Researcher: The target is a bacterial toxin. The site spans part of a sheet, the C-terminal helix and nearby loops, and the binder is an antibody Fv.

Target sequence: MIDLAKITGFDWDDGNARKNDKHDVSTAEAEQIFFNDPLLLLADGKHSQGESRFHALGKTDEGRTLHITFTLRKAGEKIRVISARDMHRKERKIYEQTT

Starting Fv: VH: EVQLVQSGAEVKKPGESLKISCKGSGYTAIYELDGWVRQMPGKGLEWMGIINTLVNERRYSPSFQGQVTISADKSISTAYLQWSSLKASDTAMYYCARRVIEEEDFEPKEYWGQGTLVTVSS VL: QSVLTQPPSVSGAPGQRVTISCTGSSSNIVGKDRIHWYQQLPGTAPKLLIYGNSDRHSGVPDRFSGSKSGTSASLAITGLQSEDEADYYCQSQENRDSSAVFGGGTKLTVL

This is the structural model for those sequences.
Amino acid sequence: MIDLAKITGFDWDDGNARKNDKHDVSTAEAEQIFFNDPLLLLADGKHSQGESRFHALGKTDEGRTLHITFTLRKAGEKIRVISARDMHRKERKIYEQTT
Amino acid sequence: EVQLVQSGAEVKKPGESLKISCKGSGYTAIYELDGWVRQMPGKGLEWMGIINTLVNERRYSPSFQGQVTISADKSISTAYLQWSSLKASDTAMYYCARRVIEEEDFEPKEYWGQGTLVTVSS
Amino acid sequence: QSVLTQPPSVSGAPGQRVTISCTGSSSNIVGKDRIHWYQQLPGTAPKLLIYGNSDRHSGVPDRFSGSKSGTSASLAITGLQSEDEADYYCQSQENRDSSAVFGGGTKLTVL
């Protein structure tokens, strides 16, 4: 479960910031989708082990459609982006159909 | 086979409390939106509200805000609709409608329960 | 929020095409809202036919189609069959928070 009322910011370091540059997604773009509508949040399957992961489908301020894999840190208060990339075709379809 | 099974019909008096349920089975969801719909006798469908169980976020129709409580227990795949004090005007059929995205086909599906008839009379 | 207006009834003969309109106030037809269509056979729960303006729900025949243009939405049924006799509802759903409203419903009679 994600408690949106607890979120106060994002957890960035060199590890995850550099990984997202590989897909030409800036930290600013990755953060934006969490503040723009519509935002579709998905669980990472029933049998996830270890740290819970989630997926977000959303738009940047300029309308770029992103898929974000993330986890929660600092007792659920910070979003830690694991990967950020453009939506694939099937993801865009579900995003449009569900939102 | 996917099923949403609602609790059975209720006959109540004004002022009594009530909690009806909608239990799902036969699917594994990565997204779930649980909604409730009222249909008064001989009338159309009225959207009452929804709950998103991943984020525990609720939204009510203005007509139902403060009149009912929507809740869910994800561990048993069950959504609830609850009144603290029933009125005769609450006499209606109540449907649950559940929109899911299943991991295996990554496609939105919507399922409906069979309905729960609530009769409130003195 | 918005009021959605549907004709109270429509009719058609077997094999014909019928169209059911759904007209809202300016906010829910022009913008971001998604229009869904539902069928309710007598004595049964509603069934989703069309979601997101024009996408058919799983198992719905392709003779059912939805569209949205300007200030209104429309459900079209071609090759009309006797089993299509039912009540039909449009629903406008807000993108941001998933709140929704149903239209008043349309009774389809197959002659």

Modeller: Every structure and binding outcome here is computed, not measured. H: and L: mark the binder's heavy and light chains, and unprefixed residues belong to the toxin. Numbering runs sequentially along each chain.

Researcher: What happens with H:Y31->T/H:E107->L? The tyrosine in CDR-H1 rests against L40, L42 and T98, while the glutamate in CDR-H3 only grazes I94.

Modeller: By the model, this mutant is far less likely to bind than the start, and it cannot be placed reliably on the toxin. Threonine is probably too small to cover the leucines, though either replacement could be responsible.

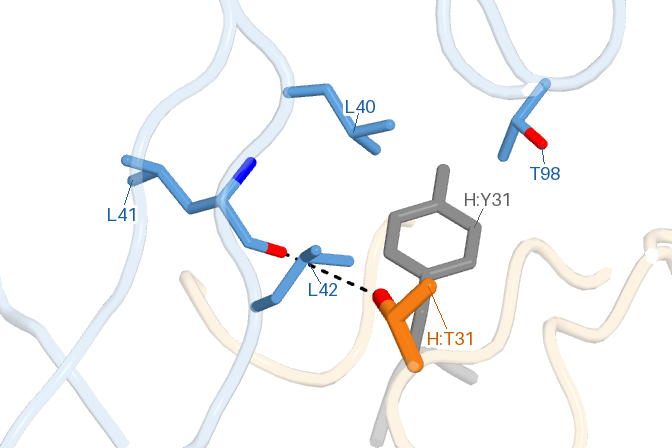
H:Y31->T is shown near L40, L42 and T98, with the old side chain gray, the new one orange and toxin residues blue. In every panel, a dashed line is a polar contact in that particular model; only those that persist from model to model count as bonds in the text.

Researcher: And H:I30->T? The isoleucine lies against L42 and A43, with a backbone-to-backbone hydrogen bond to A43.

Modeller: The model rates it more likely to bind, so it becomes the parent sequence, the basis for further replacements and comparisons. Threonine keeps the backbone pairing and L42 contact, and adds a hydrogen bond to A43's backbone. Elsewhere, H:E103 bonds to G45's backbone and H:E107 forms a salt bridge with K90. A small polar residue may suit this strand, but the contacts single out no cause.

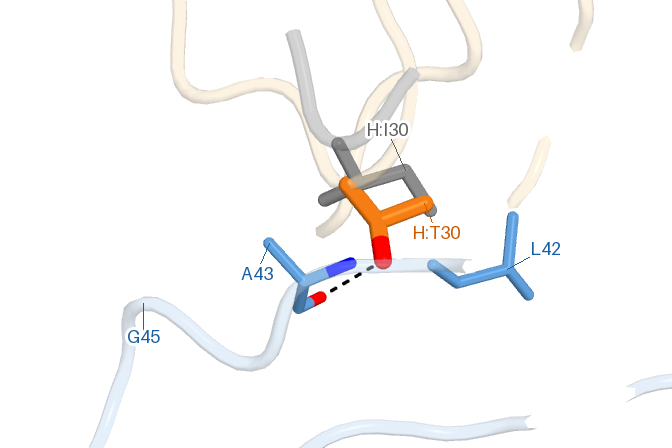
H:I30->T is shown beside L42, A43 and G45.

Researcher: In CDR-L1, L:R34 hydrogen-bonds to the backbone of E96, Q97 and T99 and leans on Q97. What about L:R34->T?

Modeller: Binding is predicted to be less likely. Threonine only brushes E96 and Q97, presumably lacking the reach and positive charge that suit the exposed carbonyls at a helix end.

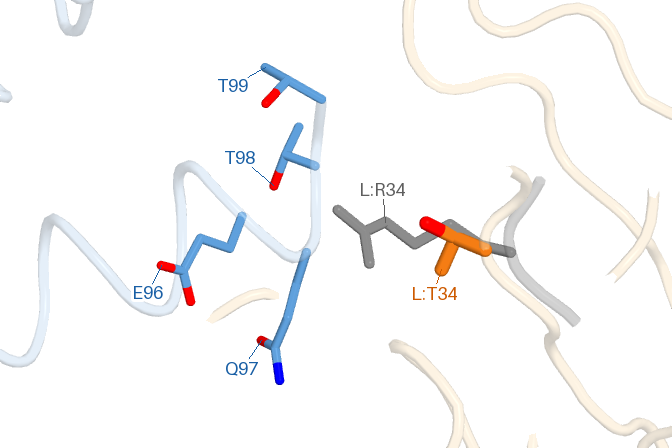
L:R34->T is shown with E96 through T99.

Researcher: H:F106 in CDR-H3 nestles among L42, K90, E91 and I94. How does H:F106->H fare?

Modeller: It is far less likely to bind, by the model, with no dependable arrangement of the complex. This spot between strand and helix seems to need a nonpolar ring, and histidine is smaller and more polar.

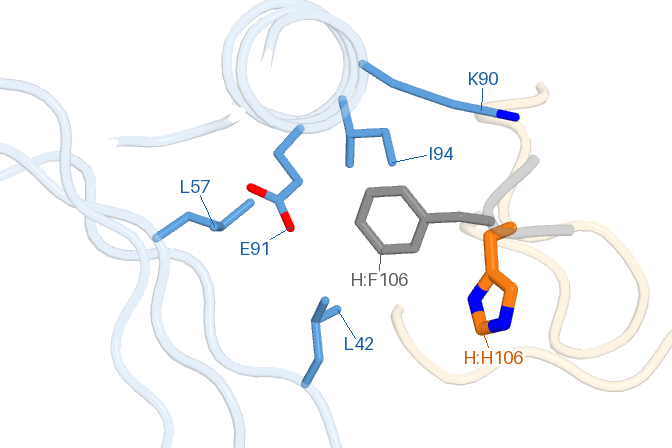
H:F106->H is shown among L42, K90, E91 and I94.

Researcher: What about H:E103->W? This CDR-H3 glutamate bonds to G45's backbone but sits near D44, which is also negative.

Modeller: The mutant comes out less likely to bind in the model. Tryptophan lies against D44 and K46, and L:R96 gains a salt bridge with D37. However, H:L54 loses contact with A43 and H:E107 loses its bridge to K90. The bulk may disturb neighbors enough to outweigh any relief from repulsion.

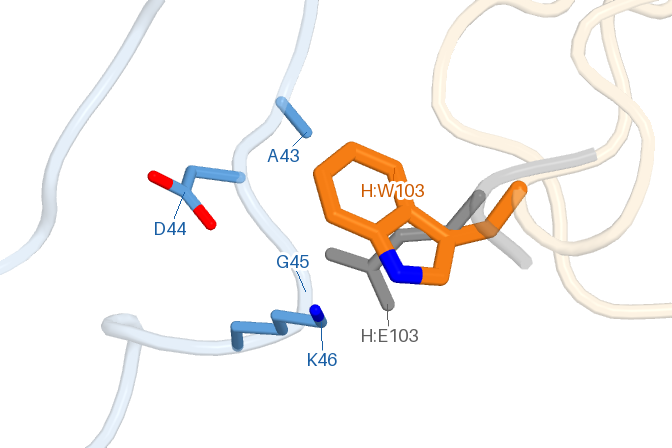
H:E103->W is shown beside D44, G45 and K46.

Researcher: Does H:Y31->L change things, given the tyrosine's contacts with L40, L42 and T98?

Modeller: Predicted binding becomes far less likely, and no trustworthy placement emerges. With this position changed alone, hydrophobicity appears insufficient. The patch probably needs tyrosine's broad ring, and perhaps its hydroxyl.

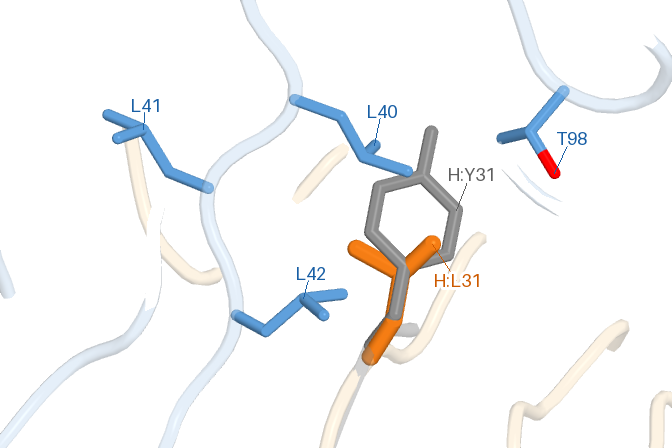
H:Y31->L is shown near L40, L42 and T98.

Researcher: Consider H:F106->Y/L:R34->S. The phenylalanine meets L42, K90, E91 and I94, and the arginine holds the backbone of E96, Q97 and T99.

Modeller: The model finds this pair far less likely to bind and gives no reliable complex. Tyrosine's hydroxyl may fit poorly in a snug nonpolar space, and serine is short and neutral. Their effects cannot be separated here.

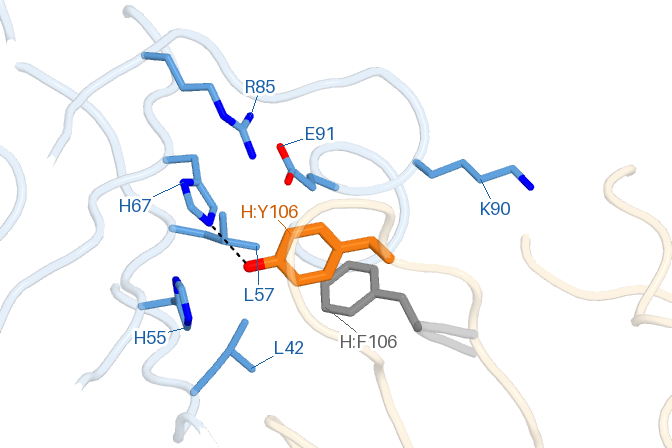
H:F106->Y is shown with L42, H55, L57, H67, R85, K90 and E91.

Researcher: What of H:V55->T/H:P108->L? The valine in CDR-H2 skims I2 and L41, and the proline in CDR-H3 rests on I94.

Modeller: This mutant is more likely to bind, by the model, and both replacements enter the parent sequence. Threonine makes only glancing contact with M1, I2 and L41. Leucine settles against Q97, which L:R34 releases, and H:E103 is no longer close to D44. A better fit of CDR-H3 along the helix is plausible, but neither replacement can take the credit alone.

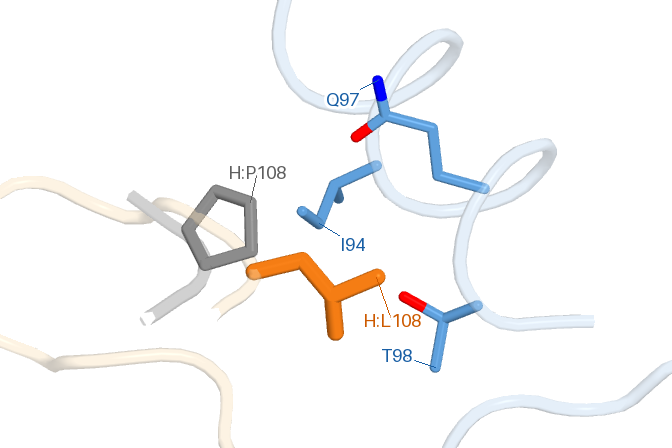
H:P108->L is shown beside I94, Q97 and T98.

Researcher: H:T30 now hydrogen-bonds to A43's backbone through both its backbone and its side chain. What does H:T30->L do?

Modeller: The predicted chance of binding is about the same, so threonine stays. Leucine retains the backbone pairing, and H:L108 gains contact with T98. The side-chain hydrogen bond and the H:E107 bridge to K90 disappear, so neither seems essential. Threonine's advantage over isoleucine remains unexplained.

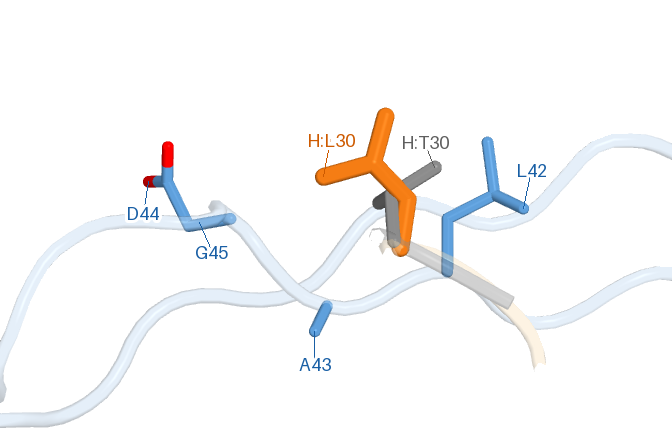
H:T30->L is shown with L42 through G45.

Researcher: And L:R34->W/L:N95->F? The arginine now bonds to the backbone of E96 and T99, while the CDR-L3 asparagine just reaches T99.

Modeller: Together they leave the Fv far less likely to bind in the model. Tryptophan rests against E96 without those hydrogen bonds, and phenylalanine finds no consistent partner. Aromatic bulk seems a poor substitute for polar contacts here, though each replacement's share is unknown.

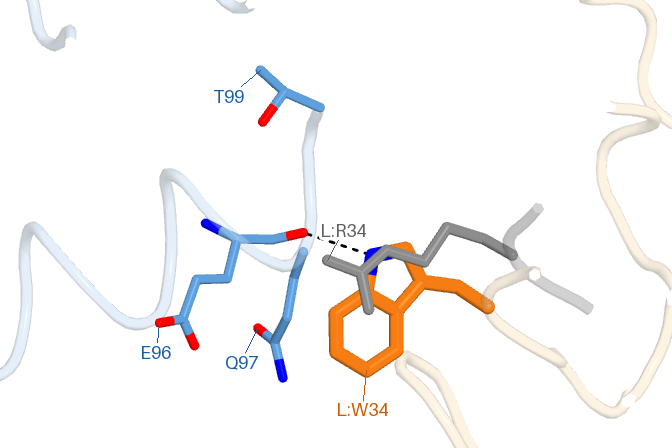
L:R34->W is shown near E96, Q97 and T99.

Researcher: How about H:T55->W/L:Y51->N? The threonine lightly contacts M1, I2 and L41, and the framework tyrosine both touches and hydrogen-bonds to Q97.

Modeller: By the model, it is about as likely to bind as the parent sequence, which is retained. Tryptophan spreads over L4, L39 and L41, while asparagine bonds to Q97's backbone without tyrosine's packing. A gain may offset a loss, or both positions may be tolerant.

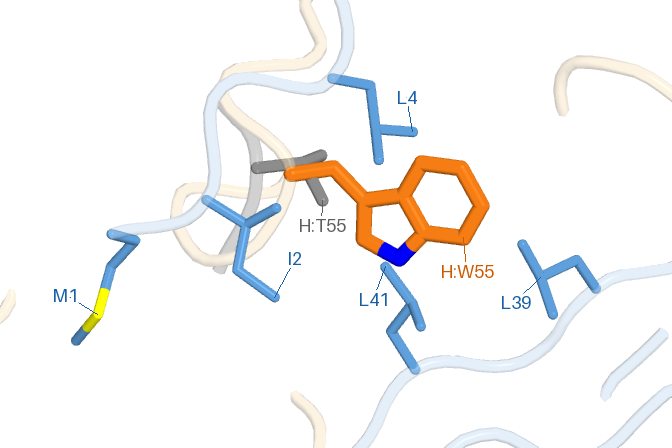
H:T55->W is shown among M1, I2, L4, L39 and L41.

Researcher: L:D55 in CDR-L2 hydrogen-bonds to Q97. What follows from L:D55->A?

Modeller: The modelled likelihood of binding hardly moves, and aspartate is kept. Alanine scarcely reaches Q97, while H:T30 picks up contact with L42. The lost bond probably adds little, perhaps because water can replace it.

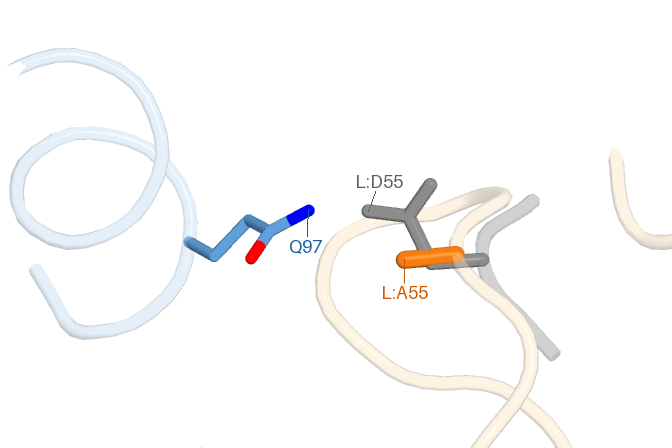
L:D55->A is shown next to Q97.

Researcher: What about L:R34->N, where arginine bonds to the backbone of E96 and T99?

Modeller: That mutant is less likely to bind, by the model. Asparagine bonds to the same residues, so those contacts do not explain the drop. The missing positive charge may matter, since E96 is acidic and T99 ends the chain.

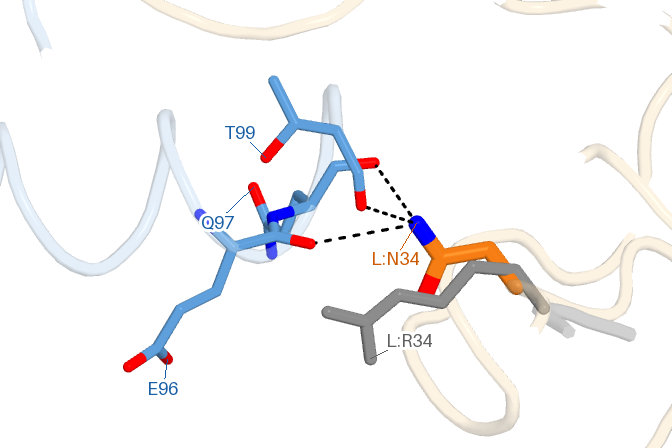
L:R34->N is shown near E96, Q97 and T99.

Researcher: Take H:L54->I/H:I101->A. The CDR-H2 leucine pairs with I2 backbone to backbone and fits against I2, L41, L42 and F54. The CDR-H3 isoleucine contacts I94.

Modeller: The prediction is that binding is far less likely. H:I54 keeps the backbone bond and touches L41 and A43, but loses the packing with I2, L42 and F54. H:A101 hardly reaches I94, and both H:D105 and H:E107 let go of K90. Poorer hydrophobic fit is the likely cause, at either position or both.

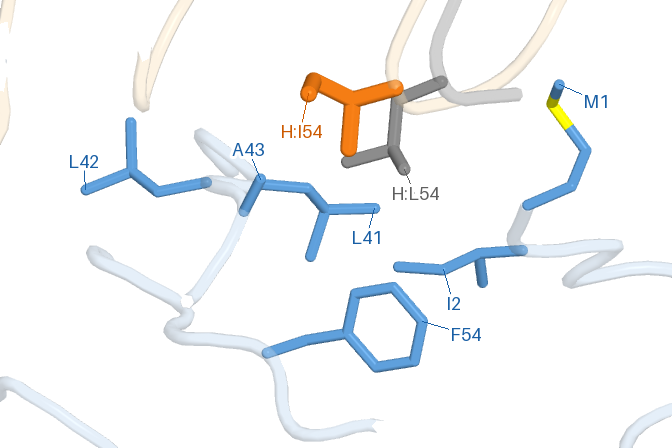
H:L54->I is shown among I2, L41, L42, A43 and F54.

Researcher: And H:D105->T/L:R34->K? The CDR-H3 aspartate bonds to K90 through its own backbone, and the arginine bonds to the backbone of E96 and T99.

Modeller: The model makes this mutant more likely to bind, and it becomes the parent sequence. Both new residues preserve those hydrogen bonds, while H:E107 loses its bridge to K90, so the contacts do not account for the gain. Lysine fits the apparent preference for positive charge, but its contribution is not isolated.

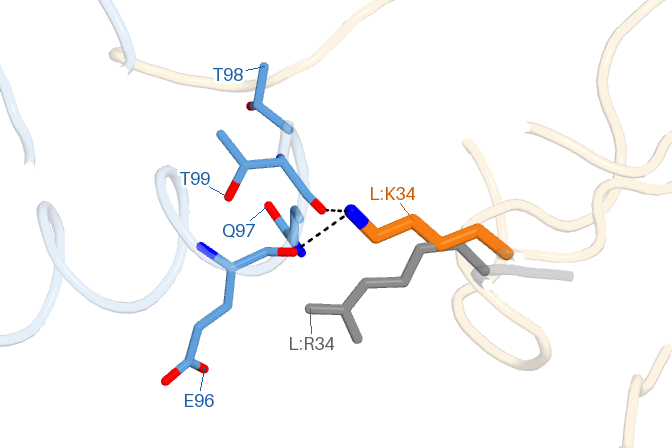
L:R34->K is shown with E96 through T99.

Researcher: Which design ranks highest overall?

Modeller: The one carrying H:I30->T/H:V55->T/H:D105->T/H:P108->L/L:R34->K. By the model, it is far more likely to bind than the start, and its interface is predicted with confidence.

Its sequence is: VH: EVQLVQSGAEVKKPGESLKISCKGSGYTATYELDGWVRQMPGKGLEWMGIINTLTNERRYSPSFQGQVTISADKSISTAYLQWSSLKASDTAMYYCARRVIEEETFELKEYWGQGTLVTVSS VL: QSVLTQPPSVSGAPGQRVTISCTGSSSNIVGKDKIHWYQQLPGTAPKLLIYGNSDRHSGVPDRFSGSKSGTSASLAITGLQSEDEADYYCQSQENRDSSAVFGGGTKLTVL

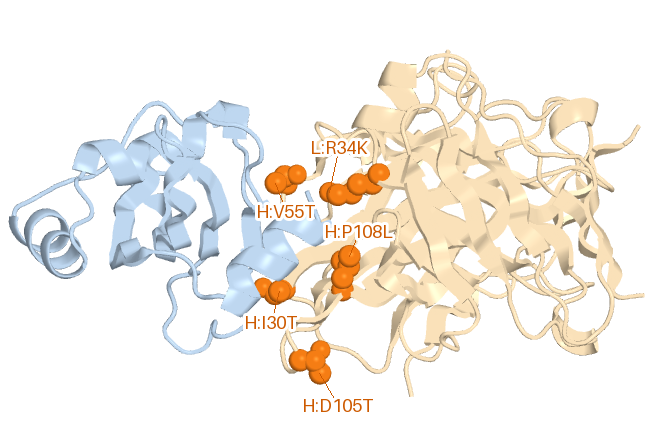
The whole complex is shown with the toxin pale blue, the binder pale orange and side chains that differ from the start as orange spheres.

Researcher: What does this target want from a binder?

Modeller: The predictions favor a closely fitted hydrophobic center around L42: tyrosine at H:31, phenylalanine at H:106 and, on evidence from paired replacements, leucine at H:54 with isoleucine at H:101. Backbone hydrogen bonds join H:30 to A43, H:54 to I2 and H:105 to K90, with threonine or leucine suiting H:30.

At the helix end, they favor a long, positive side chain at L:34, and the best design sets H:L108 against Q97. L:55 looks tolerant, and H:55 and L:51 may be too. They disfavor smaller nonaromatic residues at H:31, polar rings at H:106, tryptophan at H:103 and neutral residues at L:34.